The starting design is an antibody Fv modeled against an HTH arsR-type domain-containing protein from Pseudomonadota. Its heavy chain (HC) lies across the target's strands and neighboring loops, while its light chain (LC) rests against the helices and the C-terminal tail.

Target: MRPYKHPAADEFLLERVLYALSDSIRLEIVRHLARVECATCGELDGGRPKSTVSHHFKVLREAGLVLTESTGTSHMNTLRRADIESRFPGLLTAILSQAESFSPPSKKAA

Starting design: VH: QVQLVQSGAEVKKPGSSVKVSCKASGGSSDANFFSWVRQAPGQGLEYLGWIITSYPRKKYNEKFKGRVTITADKSTSTAYMELSSLRSEDTAVYYCARIEYPDDDDKESEYWGQGTMVTVSS VL: DVVMTQSPLSLPVTLGQPASISCRSSQSLLSYYGYDYLYWFQQRPGQSPRRLIYKASNRDSGVPDRFSGSGSGTDFTLKISRVEAEDVGVYYCMQRLYGTRTFGQGTKLEIK

Computed backbone of the complex, before any changes:
Amino acid sequence: MRPYKHPAADEFLLERVLYALSDSIRLEIVRHLARVECATCGELDGGRPKSTVSHHFKVLREAGLVLTESTGTSHMNTLRRADIESRFPGLLTAILSQAESFSPPSKKAA
Amino acid sequence: QVQLVQSGAEVKKPGSSVKVSCKASGGSSDANFFSWVRQAPGQGLEYLGWIITSYPRKKYNEKFKGRVTITADKSTSTAYMELSSLRSEDTAVYYCARIEYPDDDDKESEYWGQGTMVTVSS
Amino acid sequence: DVVMTQSPLSLPVTLGQPASISCRSSQSLLSYYGYDYLYWFQQRPGQSPRRLIYKASNRDSGVPDRFSGSGSGTDFTLKISRVEAEDVGVYYCMQRLYGTRTFGQGTKLEIK
Repeated sequence: MRPYKHPAADEFLLERVLYALSDSIRLEIVRHLARVECATCGELDGGRPKSTVSHHFKVLREAGLVLTESTGTSHMNTLRRADIESRFPGLLTAILSQAESFSPPSKKAA
Repeated sequence: QVQLVQSGAEVKKPGSSVKVSCKASGGSSDANFFSWVRQAPGQGLEYLGWIITSYPRKKYNEKFKGRVTITADKSTSTAYMELSSLRSEDTAVYYCARIEYPDDDDKESEYWGQGTMVTVSS
Repeated sequence: DVVMTQSPLSLPVTLGQPASISCRSSQSLLSYYGYDYLYWFQQRPGQSPRRLIYKASNRDSGVPDRFSGSGSGTDFTLKISRVEAEDVGVYYCMQRLYGTRTFGQGTKLEIK
């Protein structure tokens, strides 16, 4: 599988970051990744079609919010918080402190 | 299968530092997550922190903030935990652990090192 | 801060009988994506911890099917359908949703 393209921190554009976070699905992905160590794409699909989830991760990667690494057939995602905060001090902290989930989704089958 | 081998037991004086190593072998060559846990004699498990080696991101248990440092060397697949300003209550077995995500998204595996006894006494 | 509370703390069981361990979390462990970030560990005497159950109900590879996990949100249970001699040890629940990992205080399982 080809490596994903990730922008360097000096290539981040504020408008791309804001666009990426303007969607409730992408905001929730970022909120989750801010709490956990890492997560696979399957853990973050929310029951949505794979093409929809793939698009959201592409937008997040291109904005510089998410780092995706392939491990075999899995995709491990982490939040590039240090890079975003370095480029835009205080931005992500302010956004994450305001955003909340209102209810958990239905429990996934065990 | 992953094996985690930790450095040997240490006896330390109060106020000194200890650095425990944890070398991973086998499994994915891109394994990039290590965590550290300790257990005082006769006590439960206590989390120290974690590191992701490929994009260095780490977080510490607030109880140990300022005294614990977790580092890693991706080229040798080795993680390190250093605890400074040692006290007698830091006497414990220190474990490293690592999560592996095999080729199948539906499965996880977690591996633990053998533990490193650190004794802090005058 | 998430508090993980186990009961009982000591569990004497007759060989071949079932055992049940409860774990309660001070905050819901059910993520937005429908997974409970609750994990169960076993520590046999003199050994390193071993994970038994991940995400509330999934057995790790090599874990016997007599072990099962259940529950959601704040209340979780580990069950052993028929206790064997090798099951002696301390069992811990752990959460991984909030900040760093937090363990319960442990449940010591003994054969009476």

All structures and binding effects here are computed predictions, not measurements. Numbering is sequential along each chain, and residues without an HC or LC label belong to the target.

At the outset, target E37 is surrounded: HC F33 and HC W50 lie against it, HC Y47 hydrogen-bonds to it, and LC R101 forms a salt bridge with it. LC Y37 and LC K55 engage target E43. This design is the first baseline.

HC D103G is predicted to boost binding and becomes the baseline. The CDR-H3 aspartate makes a backbone hydrogen bond to target T73, whereas glycine only grazes T73 and S74. The contacts do not explain the gain, though a more flexible, less acidic loop may help.

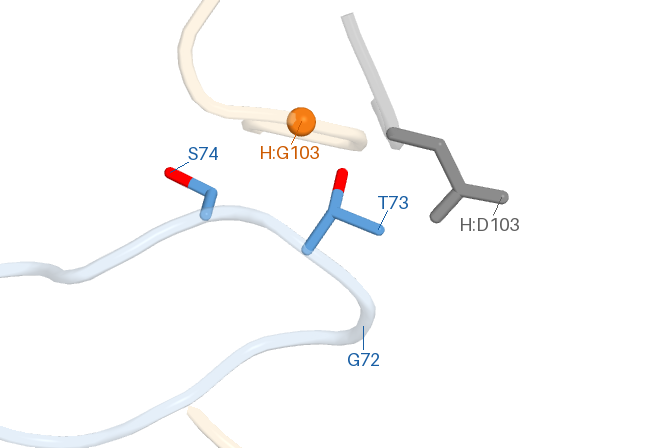
HC D103G near target G72, T73 and S74, with the old side chain gray, the new residue orange and the target's residues blue. Only one of the repeated predictions is pictured each time, with dashes for its possible hydrogen bonds; the text goes by what most predictions agree on, which may be fewer bonds.

With LC Y32S and LC R96G, predicted affinity falls sharply, and the baseline stays. LC Y32 lies against target E28 and tail residues F102 to P104, and LC R96 forms a salt bridge with E37. The mutant cannot be placed reliably, so neither change can be singled out.

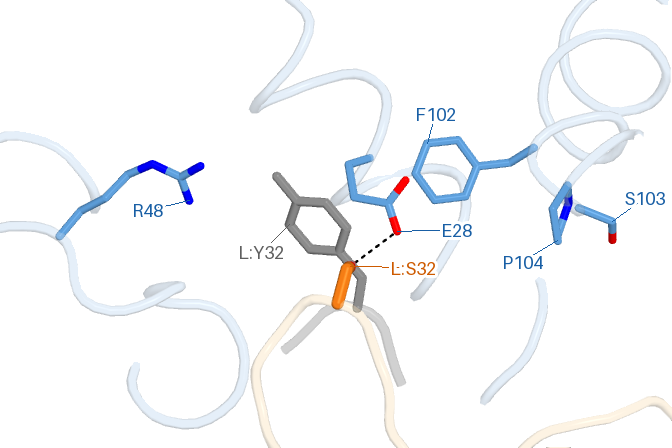
LC Y32S with target E28, R48 and F102 to P104.

Combining HC I52A, HC S54L and LC L97Y is predicted to boost binding. In CDR-H2, alanine gives up contact with target T78, and leucine trades serine's hydrogen bond to E69 for packing. In CDR-L3, tyrosine settles against R35 and V36, which the smaller leucine only brushes. HC F33 also picks up C38, and CDR-H3 gains backbone hydrogen bonds to S74 and G42. All three changes carry forward and share the credit.

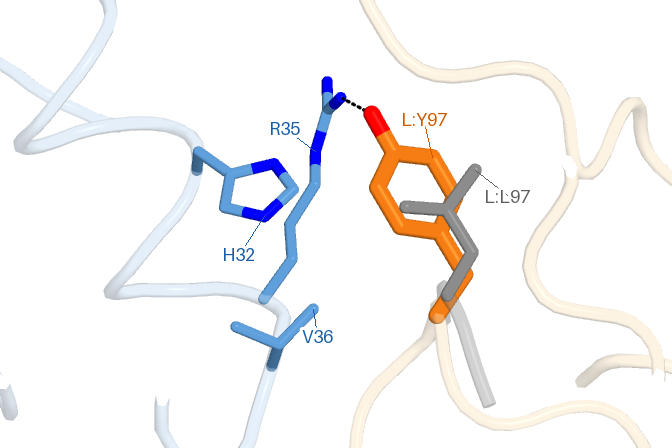
LC L97Y beside target H32, R35 and V36.

With HC R57N and HC Y101F, predicted affinity rises, and both join the baseline. The arginine skims the target's strands, while the shorter asparagine hydrogen-bonds to T78 and the L79 backbone. Phenylalanine keeps tyrosine's contacts with C38, T40, M76 and S74, suggesting that the hydroxyl is dispensable. Nearby, HC W50 reaches T78, HC Y55 reaches H6, and the HC L54 backbone bonds to E69, although LC Y97 leaves V36. A better-seated CDR-H2 is a plausible cause, but the changes are not separated.

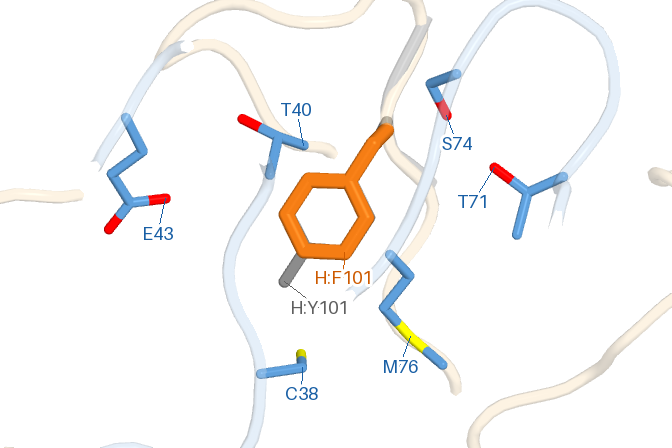
HC Y101F among target C38, T40, S74 and M76.

HC N32Q with HC I99R is predicted to diminish binding greatly, and neither is kept. Glutamine loses a faint contact with target E69. Arginine forms a salt bridge with E37, which isoleucine hardly reaches, but HC F33 comes off E37, HC W50 comes off T78, and the HC L54 backbone bond disappears. The long side chain may crowd an occupied site.

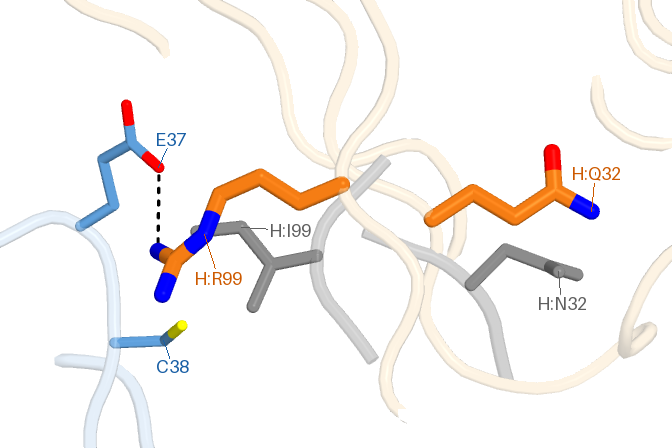
HC I99R and HC N32Q, shown with target E37 and C38.

For HC F33L with LC R96G, predicted affinity falls, leaving the baseline in place. Leucine retains target E37 and C38 but loses M76. LC R96, which in this baseline only brushes R35 to C38 and E43, gives way to a glycine grazing V36. CDR-H2 also loses contacts with T78, E69 and H6, and either change could be responsible.

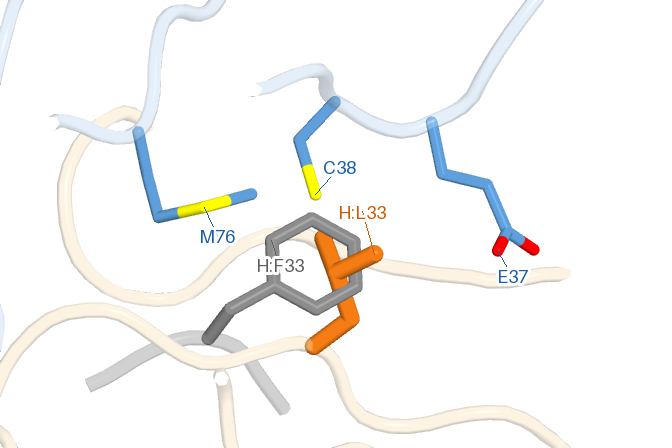
HC F33L with target E37, C38 and M76.

LC Y32S alone leaves predicted affinity about level and is not adopted. The ring's packing against target E28, F102 and P105 is replaced by a hydrogen bond to E28 and contact with P104. LC Y97 adds a hydrogen bond to R35 and regains V36. These gains may offset the missing aromatic surface.

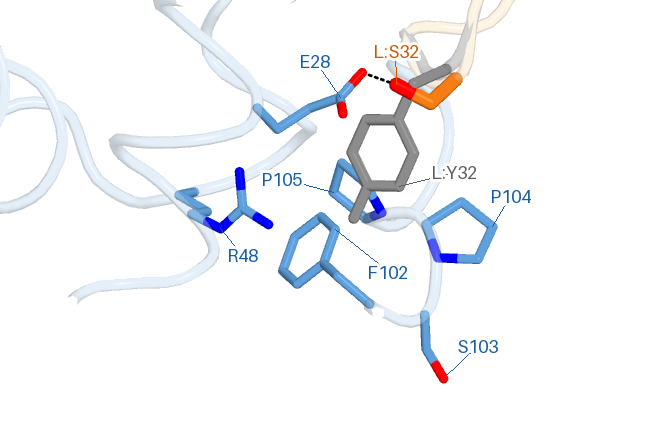
LC Y32S near target E28, R48 and F102 to P105.

Together, HC I99R, HC D106G and LC D36N are predicted to diminish binding severely and are dropped. The latter two positions have no stable target contact before or after. Arginine again pairs with target E37, while HC Y47 loses its hydrogen bond there, HC W50 loses T78 and HC A31 loses E69. The new charge pair seems to come at the expense of existing contacts.

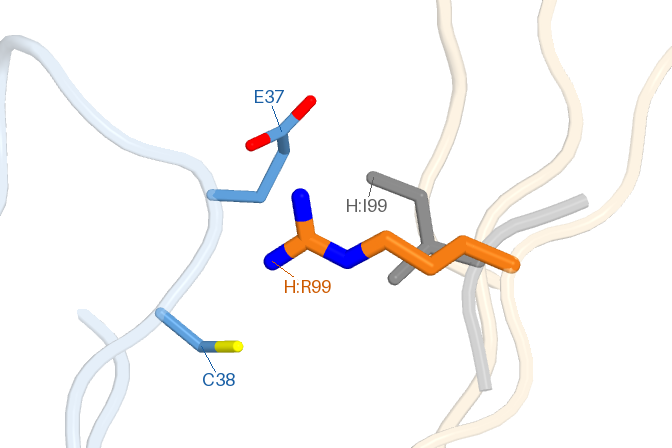
HC I99R with target E37 and C38, the old binder overlaid on the new pose.

When LC Y32S and LC R96G are made on the current baseline, predicted affinity falls steeply, and the pair is set aside. Serine bonds to target E28, and glycine just reaches V36. HC F33 slips off E37, and HC D104 loses G42 and S74. Since the serine alone is neutral, the comparison implicates LC R96G, at least in this pairing. The arginine may support neighboring loops despite its light target contacts.

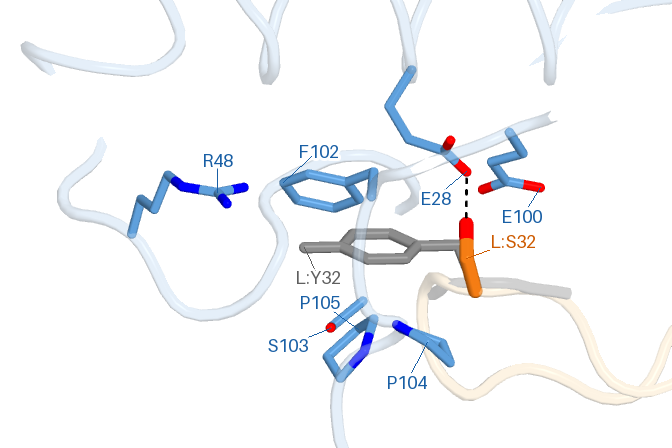
LC Y32S with target E28, R48, E100 and F102 to P105.

The mutant carrying HC D106G, LC R96G and LC T100P shows a large fall in predicted affinity and is not retained. HC position 106 stays clear of the target, LC G96 keeps only a glancing contact with V36, and proline loses threonine's weak contact with R35. CDR-H3 loses backbone bonds to S74 and G42, perhaps because glycine and proline alter the shapes these loops prefer.

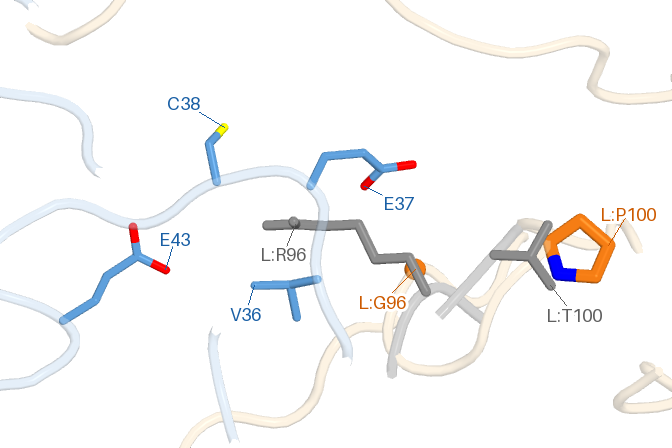
LC R96G and LC T100P near target V36, E37, C38 and E43.

HC F33Y, HC D105F and LC Y98K are jointly predicted to diminish binding greatly, so the baseline stands. In the baseline, HC F33 covers target E37, C38 and M76, the HC D105 backbone bonds to T40, and LC Y98 grazes R35. A lysine near R35 could be repelled, but the mutant has no dependable pose from which to judge.

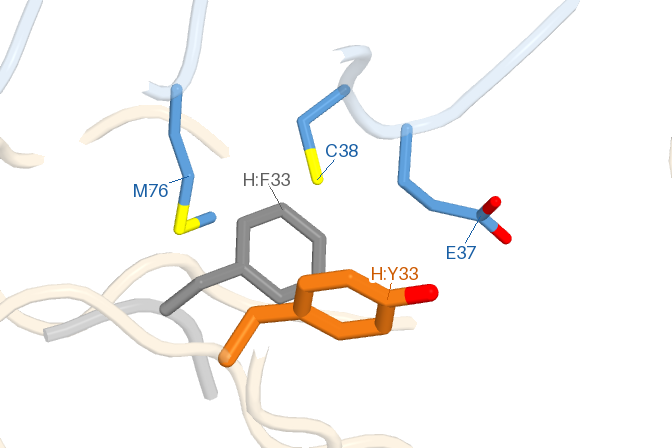
HC F33Y beside target E37, C38 and M76.

With LC S31R, LC Y33H and LC G34A in CDR-L1, predicted affinity falls sharply, and none carries forward. LC Y33 nestles against target E28, H32, L44 and G46 and hydrogen-bonds to the I29 backbone, while the other two positions touch only lightly. Histidine may be too small and polar for that role, although the mutant's placement is too uncertain to tell.

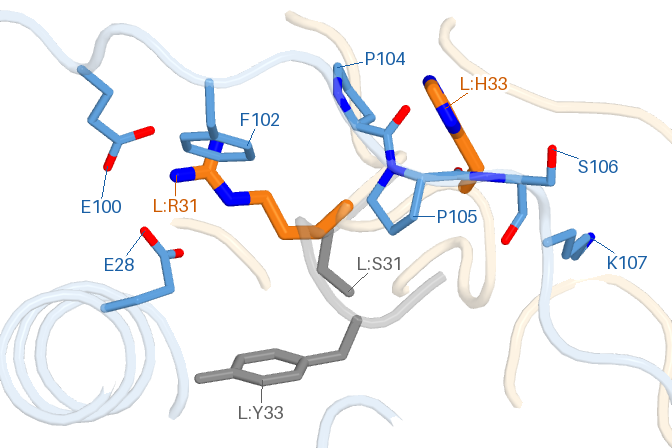
LC Y33H and LC S31R, overlaid on the earlier design's pose, with target E28, F102 and P104 to K107.

HC W50R, LC Y32L and LC Y35G together are predicted to diminish binding heavily and are discarded. They remove aromatic side chains that cover, respectively, target E37 and T78; E28, F102 and P105; and E43 and K108. Lost packing is a reasonable guess, but no reliable complex emerges.

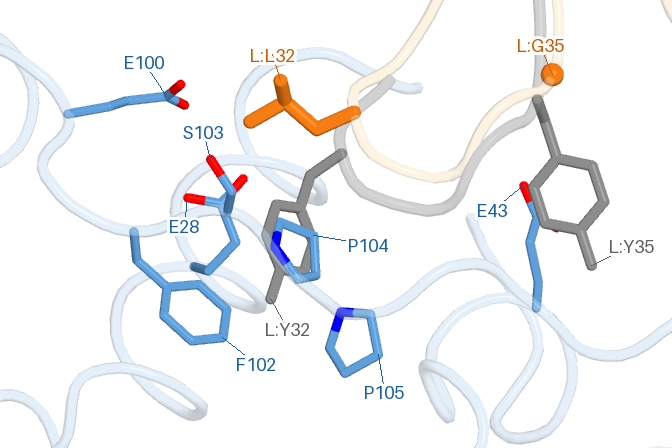
LC Y32L and LC Y35G with target E28, E43 and F102 to P105.

With HC I99R by itself, predicted affinity falls steeply, and isoleucine stays. The salt bridge to target E37 forms again, and again HC Y47 loses its bond to E37, HC W50 leaves T78 and HC A31 leaves E69. New HC Y55 contacts with R80 and D83 do not compensate. This change alone is sufficient for a large predicted loss, probably because it disrupts a site where E37 already has a charged partner.

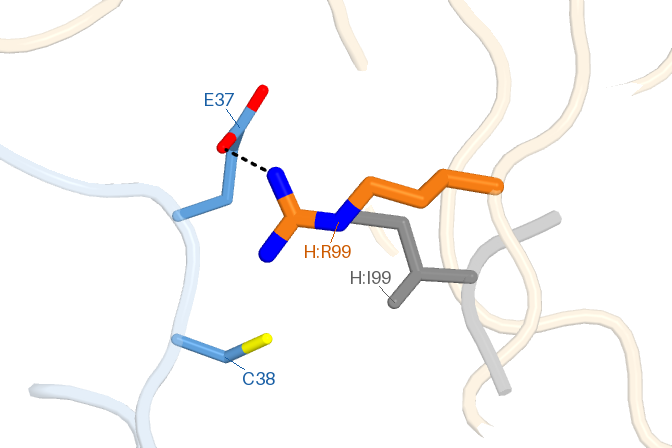
HC I99R next to target E37 and C38.

HC F33L alone is predicted to diminish binding, so phenylalanine remains. Leucine holds target E37 but gives up C38 and M76. HC A31 reaches M76 and HC Y55 shifts from H6 to R80 and D83, while CDR-H2 loses contacts with T78 and E69. The broad ring appears to span this patch better than a branched side chain.

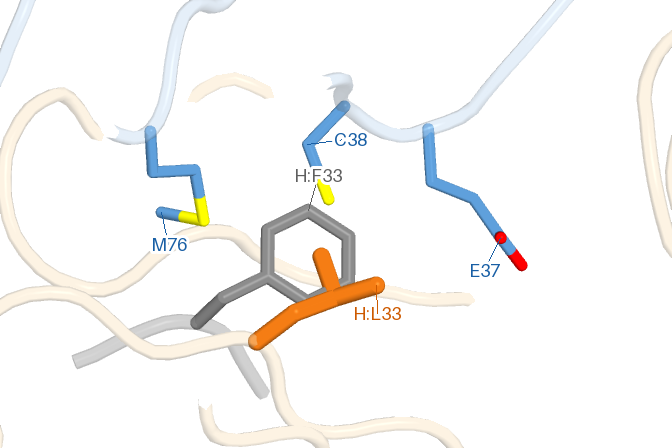
HC F33L alongside target E37, C38 and M76.

The best design carries HC I52A, HC S54L, HC R57N, HC Y101F, HC D103G and LC L97Y. Its predicted affinity is far above that of the start, and its interface is modeled with moderate confidence.

Final design: VH: QVQLVQSGAEVKKPGSSVKVSCKASGGSSDANFFSWVRQAPGQGLEYLGWIATLYPNKKYNEKFKGRVTITADKSTSTAYMELSSLRSEDTAVYYCARIEFPGDDDKESEYWGQGTMVTVSS VL: DVVMTQSPLSLPVTLGQPASISCRSSQSLLSYYGYDYLYWFQQRPGQSPRRLIYKASNRDSGVPDRFSGSGSGTDFTLKISRVEAEDVGVYYCMQRYYGTRTFGQGTKLEIK

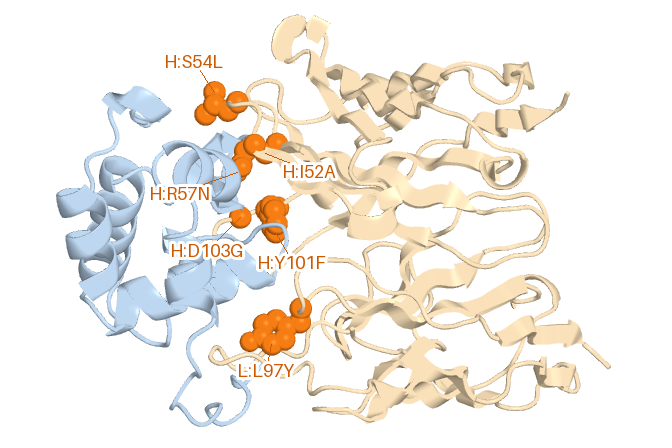
The final complex, with the target pale blue, the binder pale orange and the side chains that differ from the start as orange spheres.

Against this target, the predictions favor enclosing E37 with aromatics at HC 33 and HC 50, a hydrogen bond from HC Y47 and a salt bridge from LC R101. Along the strands, they favor a short polar side chain at HC 57 together with phenylalanine at HC 101, plus glycine at HC 103 in a loop that binds largely through its backbone. Alanine at HC 52, leucine at HC 54 and tyrosine at LC 97 are favored as a set. On the helical face, LC Y33, LC Y35, LC Y37 and LC K55 carry the modeled contacts around H32 and E43, while LC 32 accepts tyrosine or serine.

The predictions disfavor arginine at HC 99, leucine at HC 33 and combined changes that strip aromatics from the interface. They also support keeping LC R96, although its replacement is only seen alongside other changes. A new salt bridge is a poor trade in these models when it displaces established packing and hydrogen bonds.